# Fitting an antibody to a helix-turn-helix protein

A glutamate on one of the target's helices sits at the heart of this site, hydrogen-bonded to the backbone of an antibody loop. The target is a helix-turn-helix domain-containing protein from Bacillaceae, possibly just one domain of it, and the binder is an antibody Fv.

Target: MEEKLTILIGEPLRKLRKQKLQSQEDLADYSKLNRKYISNLERNLQSPTLETIIKLAIALDIKPSEFIKEIEKYEANAQYLLEASKEVEEIKAVYSQNKNNSKND

Starting design: VH: EVQLVQSGAEVKKPGESLKISCKGSGYDFANSWLGWVRQMPGKGLEWMGIILPLNSVTHYSPSFQGQVTISADKSITTAYLQWSSLKASDTAMYYCARMRVLSSETGLNLWGQGTLVTVSS VL: DIVMTQTPLSSPVTLGQPASISCRSSQSVVKSYGNALLSWLQQRPGQPPRLLIYEVSNRASGVPDRFSGSGAGTDFTLKISRVEAEDVGVYYCMQVSLSLSTFGGGTKVEIK

Here is the predicted structure of the unmutated complex.
């Protein structure tokens, strides 16, 4: 059984929350989300929707782009992000080669 | 203080087992990749493998696959390199190092002081 | 496997003169957000290695500006503009990869 790779947001969220000196209860209240849900997100037990990301960012008084930036810098996500990028580069290389061969024919 | 502190030098005989440690402090150990590097006496650096302590995902260099075990205990911020049966050719300096690939200062940006392992009869 | 080939093996240099170290990879190195993950490490005698240059050309914190990196494709260069006594040691290029990183063979810089 292959292990499913997912984007981890737990430590990025926890870092941003602690920087704002908020408890999980504070963040839950400000974002109108359940405190247990905040805990589950920070422990990587659940994946948020984009709407949830935006709600959390607003409750933390940061731009949603700042939250996304913390996620994309998070080294535990490196395998997912770099494998996806390598895959796209390989697709582009094959596509460009086929396009050039068709043109020359 | 951000640092990696390794266990002390070891003198062993062929066939003995060994587990050396690398303790991280001052940074988010569980969520940072940590690698092991061998340097045989008078030789260059050799990549052994890497672990993410959060979930114990490991990647080994082909030369070391099956020869050593890389592990971590995130609750005590410690990584390990382990042999079940040492050979004289395992005599070397062993370094642990933190690797980044997404944020600034990518590469092996934090190094332990090294653990000298001597294996002789 | 990506093979990293360094030249020269030894670079004896007069104090105050430049040094140049070449590193060639057998294939394209891994990129992070479009930047090649090619590092240079310095190992002074009796010390662990330290990071000098990351992503081809960026100096790590605390690294003097006499060190510079450059390169493209599979060819990379580390330059020391004016070698000082404290620069004695072995320099390694490294292609950085979570699955399988590799080092160059090393270049010894020494004062003649």
């Amino acid at each position: 059984m292959e292990e499913k790779l997912t984007i981890l947001i737990g430590e990025p969220l926890r870092k941003l929350r602690k920087q704002k000196l908020q408890s999980q209860e504070d963040l839950a209240d400000y974002s109108k989300l359940n405190r247990k849900y905040i805990s589950n997100l920070e422990r990587n037990l659940q994946s948020p929707t984009l709407e949830t990301i935006i709600k959390l960012a607003i409750a933390l008084d940061i731009k949603p782009s700042e939250f996304i930036k913390e996620i994309e810098k998070y080294e535990a996500n490196a395998q997912y992000l770099l494998e996806a990028s390598k895959e796209v580069e390989e697709i582009k290389a094959v596509y460009s080669q086929n396009k050039n061969n068709s043109k020359n024919d | 203080e951000v640092q990696l502190v390794q266990s002390g030098a070891e003198v062993k005989k062929p066939g003995e087992s060994l587990k050396i440690s690398c303790k991280g402090s001052g940074y988010d150990f569980a969520n940072s990749w940590l690698g092991w590097v061998r340097q045989m006496p008078g030789k260059g650096l050799e990549w052994m493998g890497i672990i993410l302590p959060l979930n114990s995902v490991t990647h080994y260099s082909p030369s070391f696959q099956g020869q050593v075990t890389i592990s971590a205990d995130k609750s005590i911020t410690t990584a390990y390199l382990q042999w079940s049966s040492l050979k004289a050719s395992d005599t070397a300096m062993y370094y642990c190092a933190r690797m980044r690939v997404l944020s600034s200062e990518t590469g092996l940006n934090l190094w332990g002081q090294g653990t000298l392992v001597t294996v002789s009869s | 496997d990506i093979v990293m080939t360094q030249t020269p093996l030894s670079s004896p240099v007069t104090l105050g003169q430049p040094a140049s170290i070449s590193c060639r990879s057998s294939q394209s190195v891994v990129k992070s957000y479009g930047n090649a993950l090619l590092s240079w490490l310095q190992q002074r005698p009796g010390q662990p290695p330290r990071l000098l240059i990351y992503e081809v050309s960026n100096r790590a914190s605390g690294v003097p500006d006499r060190f510079s990196g450059s390169g493209a494709g599979t060819d990379f260069t580390l330059k020391i503009s004016r070698v000082e006594a404290e620069d004695v040691g072995v320099y390694y290029c490294m292609q950085v990869s979570l699955s399988l990183s590799t080092f160059g063979g090393g270049t010894k810089v020494e004062i003649k």

All structures and binding effects here are computed and would need experiments to confirm them. Binder residues carry H: or L: for the heavy or light chain, target residues have no prefix, and numbering is sequential along each chain. Each round starts from the parent, the best design so far.

## Round 1

Do lysine in place of H:Leu102 and histidine in place of L:Tyr33 make the association less stable?

Prediction: Yes, it becomes less stable, and the parent stays.

In CDR-H3, H:Leu102 rests against Lys73, Glu75, Ala78, Leu81 and Leu82, and its backbone hydrogen-bonds to Glu75, the central glutamate. In CDR-L1, L:Tyr33 bonds to the backbone of Glu72. The variant cannot be placed reliably. Lysine may suit this partly nonpolar patch poorly, but the swaps cannot be judged separately.

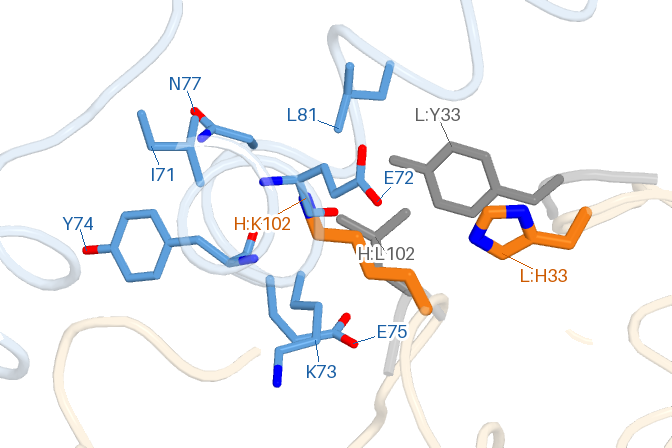
Lysine in place of H:Leu102 and histidine in place of L:Tyr33 are overlaid on the parent's pose, with old side chains gray, new ones orange and target residues, including Glu72, Glu75 and Leu81, blue. Throughout, dashed lines are the polar contacts of just the one model drawn; the text goes by what most predictions agree on, which may be fewer bonds.

## Round 2

Serine in place of H:Asn31 would impair recognition of the target. True?

Prediction: Not true; recognition improves, and the serine is carried forward.

Like asparagine, serine at this CDR-H1 position touches and hydrogen-bonds to Tyr74, in a target loop. Its backbone also forms a new hydrogen bond with that of Ala76. The smaller side chain probably lets the main chains draw closer.

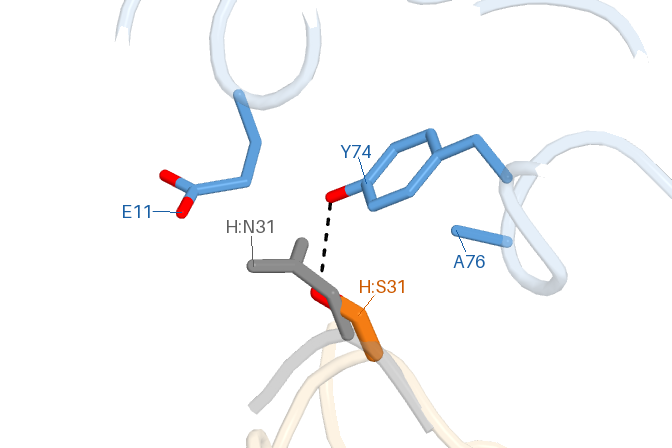
Serine in place of H:Asn31 is shown with Glu11, Tyr74 and Ala76.

## Round 3

Will leucine in place of L:Tyr33 let the binder engage the target more strongly?

Prediction: No, about as strongly, so the tyrosine stays.

In this parent, the tyrosine only grazes Glu72 and Leu81, and leucine makes no lasting contact. There seems to be little to lose here.

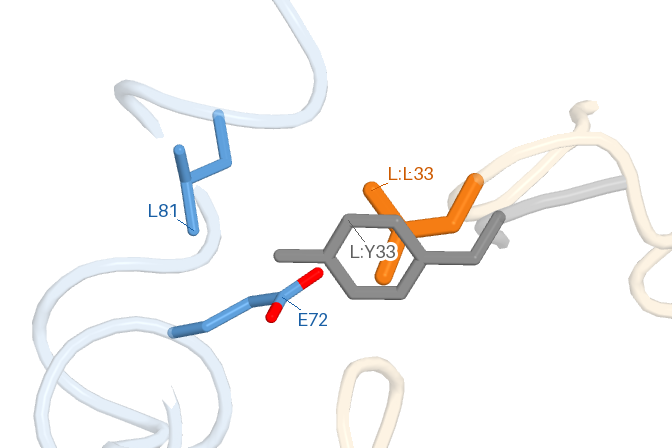
Leucine in place of L:Tyr33 is shown with Glu72 and Leu81.

## Round 4

Is binding better with tryptophan in place of H:Leu52, or not?

Prediction: It is far worse, and the swap is dropped.

This CDR-H2 leucine lies against Ala76. With tryptophan, no dependable arrangement of the complex emerges, so the cause is uncertain. Its double ring may be too bulky so near the helix.

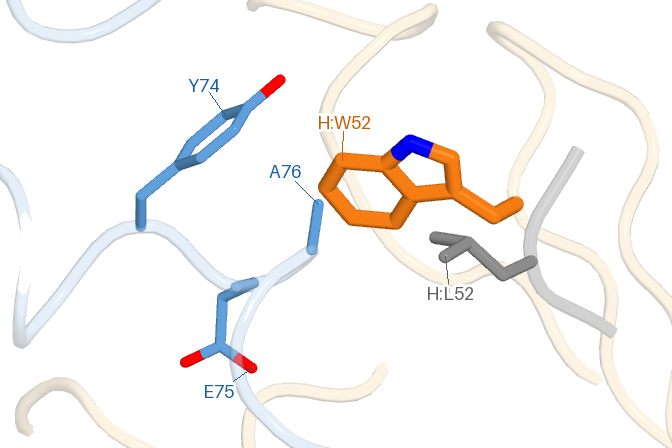
Tryptophan in place of H:Leu52 is shown with Tyr74, Glu75 and Ala76.

## Round 5

Plainly, does leucine in place of L:Ser32 help or harm binding?

Prediction: It helps, and this variant becomes the parent.

The CDR-L1 serine hardly reaches Leu82, whereas leucine nestles against both Leu81 and Leu82. Covering these hydrophobic side chains likely explains the gain. Elsewhere, H:Leu102 picks up Asn77 and L:Leu98 picks up Leu82, while H:Trp33 stops packing against Glu75.

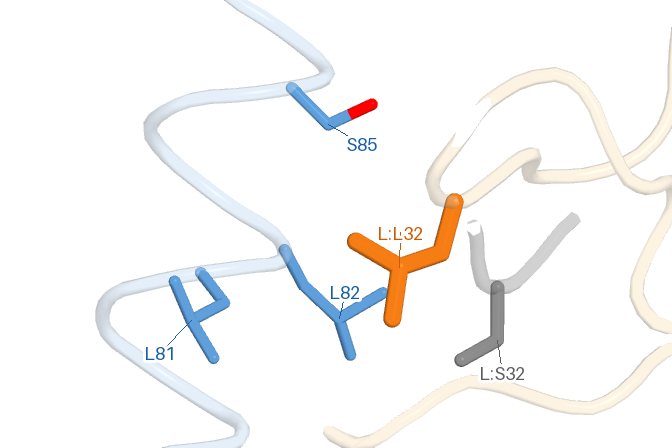
Leucine in place of L:Ser32 is shown with Leu81, Leu82 and Ser85.

## Round 6

Does valine in place of H:Trp33 make the association less stable?

Prediction: Yes, much less stable, so the tryptophan remains.

From CDR-H1, the tryptophan hydrogen-bonds to the Glu75 backbone and leans on Gln79. Valine keeps no steady hold on the target, presumably because its side chain is short and cannot donate a hydrogen bond.

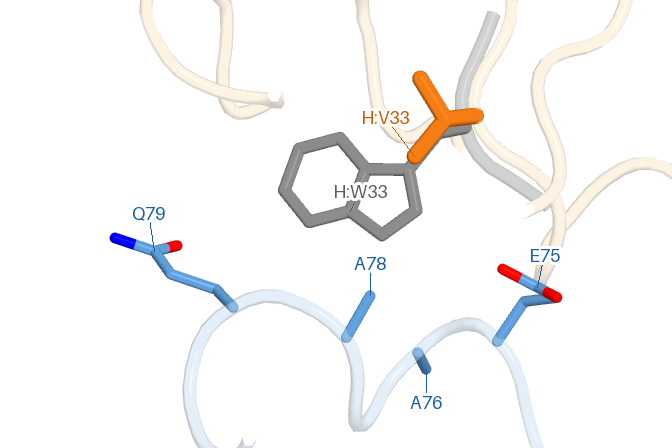
Valine in place of H:Trp33 is shown with Glu75, Ala76, Ala78 and Gln79.

## Round 7

Phenylalanine in place of H:Leu102 would impair recognition. True?

Prediction: True, recognition is severely impaired, and the parent stands.

Leucine fits among Lys73, Glu75, Asn77, Ala78 and Leu81. The variant has no trustworthy pose to compare, but the result suggests that being hydrophobic is not enough: a rigid ring may not fit where a branched chain does.

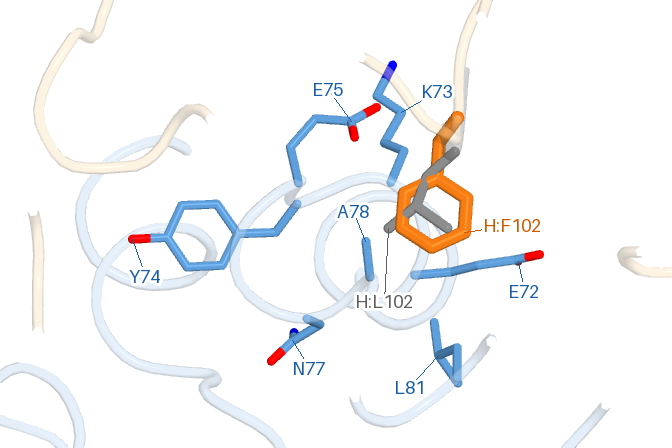
Phenylalanine in place of H:Leu102 is shown with Lys73, Glu75, Ala78 and Leu81.

## Round 8

Will arginine in place of H:Leu102 let the binder engage more strongly?

Prediction: No, far less strongly, so leucine is kept.

Arginine retains the backbone bond to Glu75 and contact with Lys73 and Leu81. It adds packing and a salt bridge with Glu72, which L:Tyr33 now also touches and hydrogen-bonds to. However, the packing against Glu75, Asn77 and Ala78 disappears, and the new polar contacts apparently cannot repay that loss.

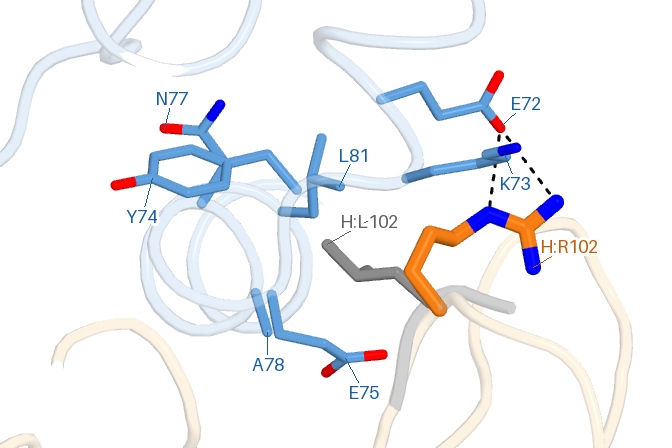
Arginine in place of H:Leu102 is shown with Glu72, Lys73, Glu75 and Leu81.

## Round 9

Is binding better with lysine in place of H:Val101, or not?

Prediction: It is much worse, and valine stays.

Both residues bond to Glu75 through the CDR-H3 backbone and touch Ala78 and Leu82, so the local contacts do not explain the drop. Stripping water from a charge beside nonpolar residues may be the cost. H:Ser31 also loses its backbone bond to Ala76, although H:Trp33 regains packing against Glu75.

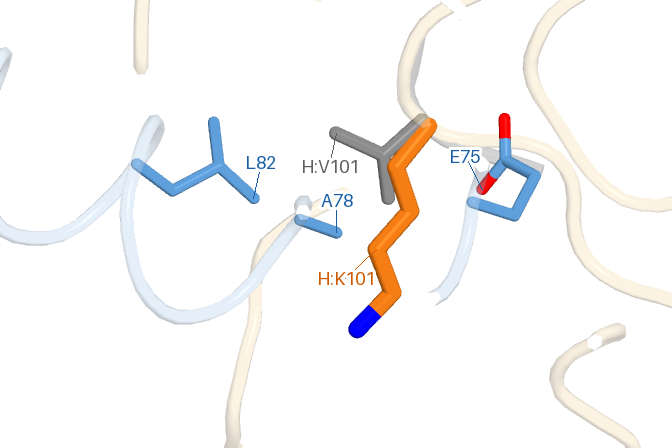
Lysine in place of H:Val101 is shown with Glu75, Ala78 and Leu82.

## Round 10

Taken together, do glutamine in place of H:Leu52 and tryptophan in place of H:Val101 help or harm binding?

Prediction: They harm it, and neither is kept.

Glutamine still meets Ala76. Tryptophan preserves valine's contacts and also presses on Glu75, which gains a salt bridge with H:Arg100. Meanwhile, H:Ser31 loses its hydrogen bond to Tyr74, and L:Leu98 leaves Ala78. Added bulk may shift the interface, but either swap could be responsible.

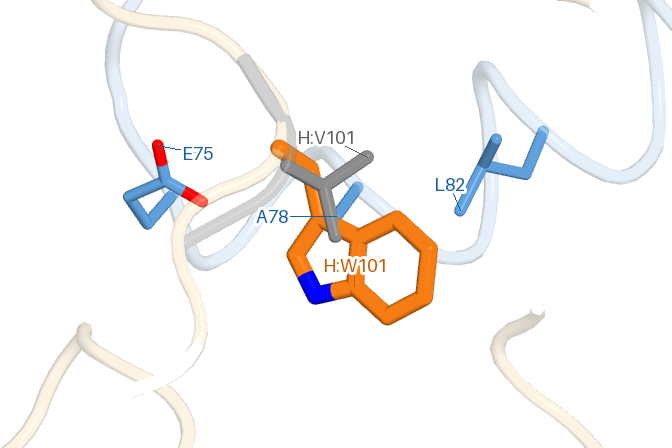
Tryptophan in place of H:Val101 is shown with Glu75, Ala78 and Leu82.

## Round 11

Does glutamate in place of H:Leu102 make the association less stable?

Prediction: Yes, by a wide margin, so the parent is unchanged.

Glutamate holds the backbone bond to Glu75 and lies against Glu72, Lys73, Glu75 and Leu81, but gives up Asn77 and Ala78. Repulsion from the target's glutamates probably compounds the lost packing.

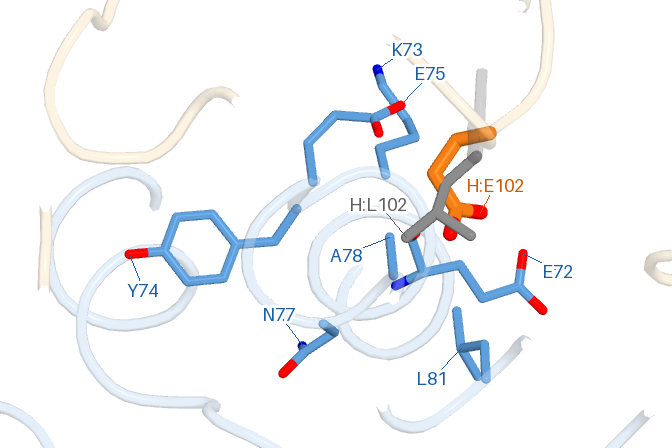
Glutamate in place of H:Leu102 is shown with Glu72, Lys73, Glu75 and Leu81.

## Round 12

Glycine in place of H:Ser31, with aspartate in place of L:Ser97, would impair recognition. True?

Prediction: Not true; recognition improves, and both swaps join the parent.

Glycine gives up Tyr74 but keeps the backbone bond with Ala76. In CDR-L3, where serine has no stable contact, aspartate forms a salt bridge with Lys86 despite the nearby negative charge of Glu83. L:Val30 also settles against Lys86. The salt bridge is a plausible source of the gain, though neither swap is tested alone.

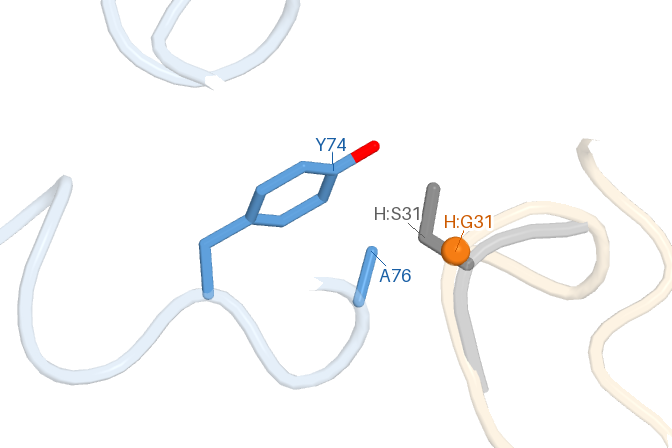
Glycine in place of H:Ser31 is shown with Tyr74 and Ala76.

## Round 13

Will glutamine in place of H:Asn55 let the binder engage more strongly?

Prediction: No, about as strongly, and asparagine remains.

This CDR-H2 asparagine has no regular contact with the target, and the longer glutamine merely brushes Leu8. The position appears too peripheral for this small change to matter.

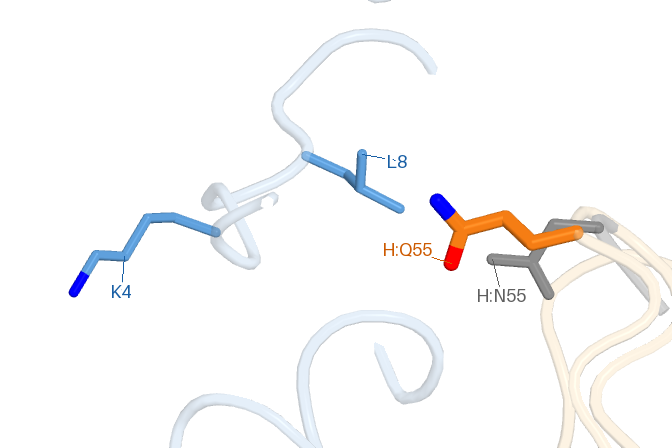
Glutamine in place of H:Asn55 is shown with Lys4 and Leu8.

## Round 14

Is binding better with asparagine in place of H:Arg100 and proline in place of L:Ser99, or not?

Prediction: Not better; it is about the same, so the parent stays.

Asparagine in CDR-H3 touches Glu75, as arginine does. Proline in CDR-L3 loses serine's hydrogen bond to Glu83 and only skims Lys86, while the L:Leu98 backbone gains a bond to Lys86. The loss and gain may cancel.

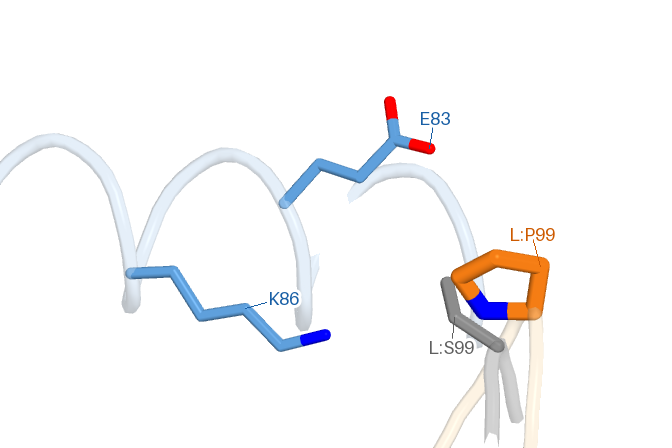
Proline in place of L:Ser99 is shown with Glu83 and Lys86.

## Round 15

Plainly, do valine in place of H:Gly31 and tryptophan in place of H:Leu102 help or harm binding?

Prediction: They harm it greatly, and both are dropped.

Valine touches Tyr74 but forfeits the backbone bond with Ala76. Tryptophan keeps its backbone bond to Glu75, yet its packing shrinks to Glu72 and Lys73. Neighboring H:Ser103 loses its hydrogen bonds to Glu75, and H:Asp28 is no longer close to the like-charged Glu11. Larger side chains may push the loops out of position, though the share of each is unknown.

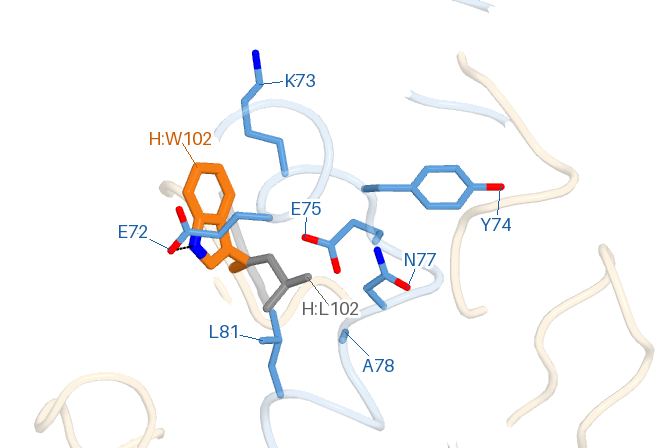
Tryptophan in place of H:Leu102 is shown with Glu72, Lys73, Glu75 and Leu81.

## What does this target want from a binder?

The best design comes from round 12. It carries glycine in place of H:Asn31, leucine in place of L:Ser32 and aspartate in place of L:Ser97. Its predicted binding is far better than the starting design's, with moderate confidence in the modelled interface.

Final design: VH: EVQLVQSGAEVKKPGESLKISCKGSGYDFAGSWLGWVRQMPGKGLEWMGIILPLNSVTHYSPSFQGQVTISADKSITTAYLQWSSLKASDTAMYYCARMRVLSSETGLNLWGQGTLVTVSS VL: DIVMTQTPLSSPVTLGQPASISCRSSQSVVKLYGNALLSWLQQRPGQPPRLLIYEVSNRASGVPDRFSGSGAGTDFTLKISRVEAEDVGVYYCMQVDLSLSTFGGGTKVEIK

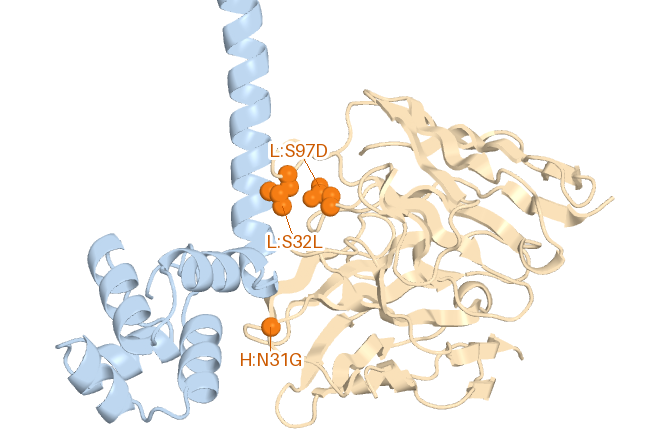
The final complex shows the target in pale blue and the binder in pale orange, with side chains that differ from the start as orange spheres.

The predictions favor a CDR-H3 that holds Glu75 through the backbones of H:Val101, H:Leu102 and H:Ser103, helped by the serine's hydroxyl. Modest, branched, nonpolar side chains suit H:101 and H:102, with leucine at H:102 beating every charged or aromatic replacement tried alone. H:Trp33 supplies reach and a hydrogen-bond donor, H:Leu52 covers Ala76, and a small residue at H:31 appears to allow backbone pairing with that alanine.

On the light chain, they favor leucine at L:32, which joins L:Leu98 over the hydrophobic surface around Leu82, and probably an acidic residue at L:97 facing Lys86. The single swaps at L:33 and H:55 matter little.

They disfavor charge at H:101 or H:102, large rings at H:52 or H:102, and shrinking H:Trp33. A new salt bridge is not expected to pay off if it costs the close packing around Glu75.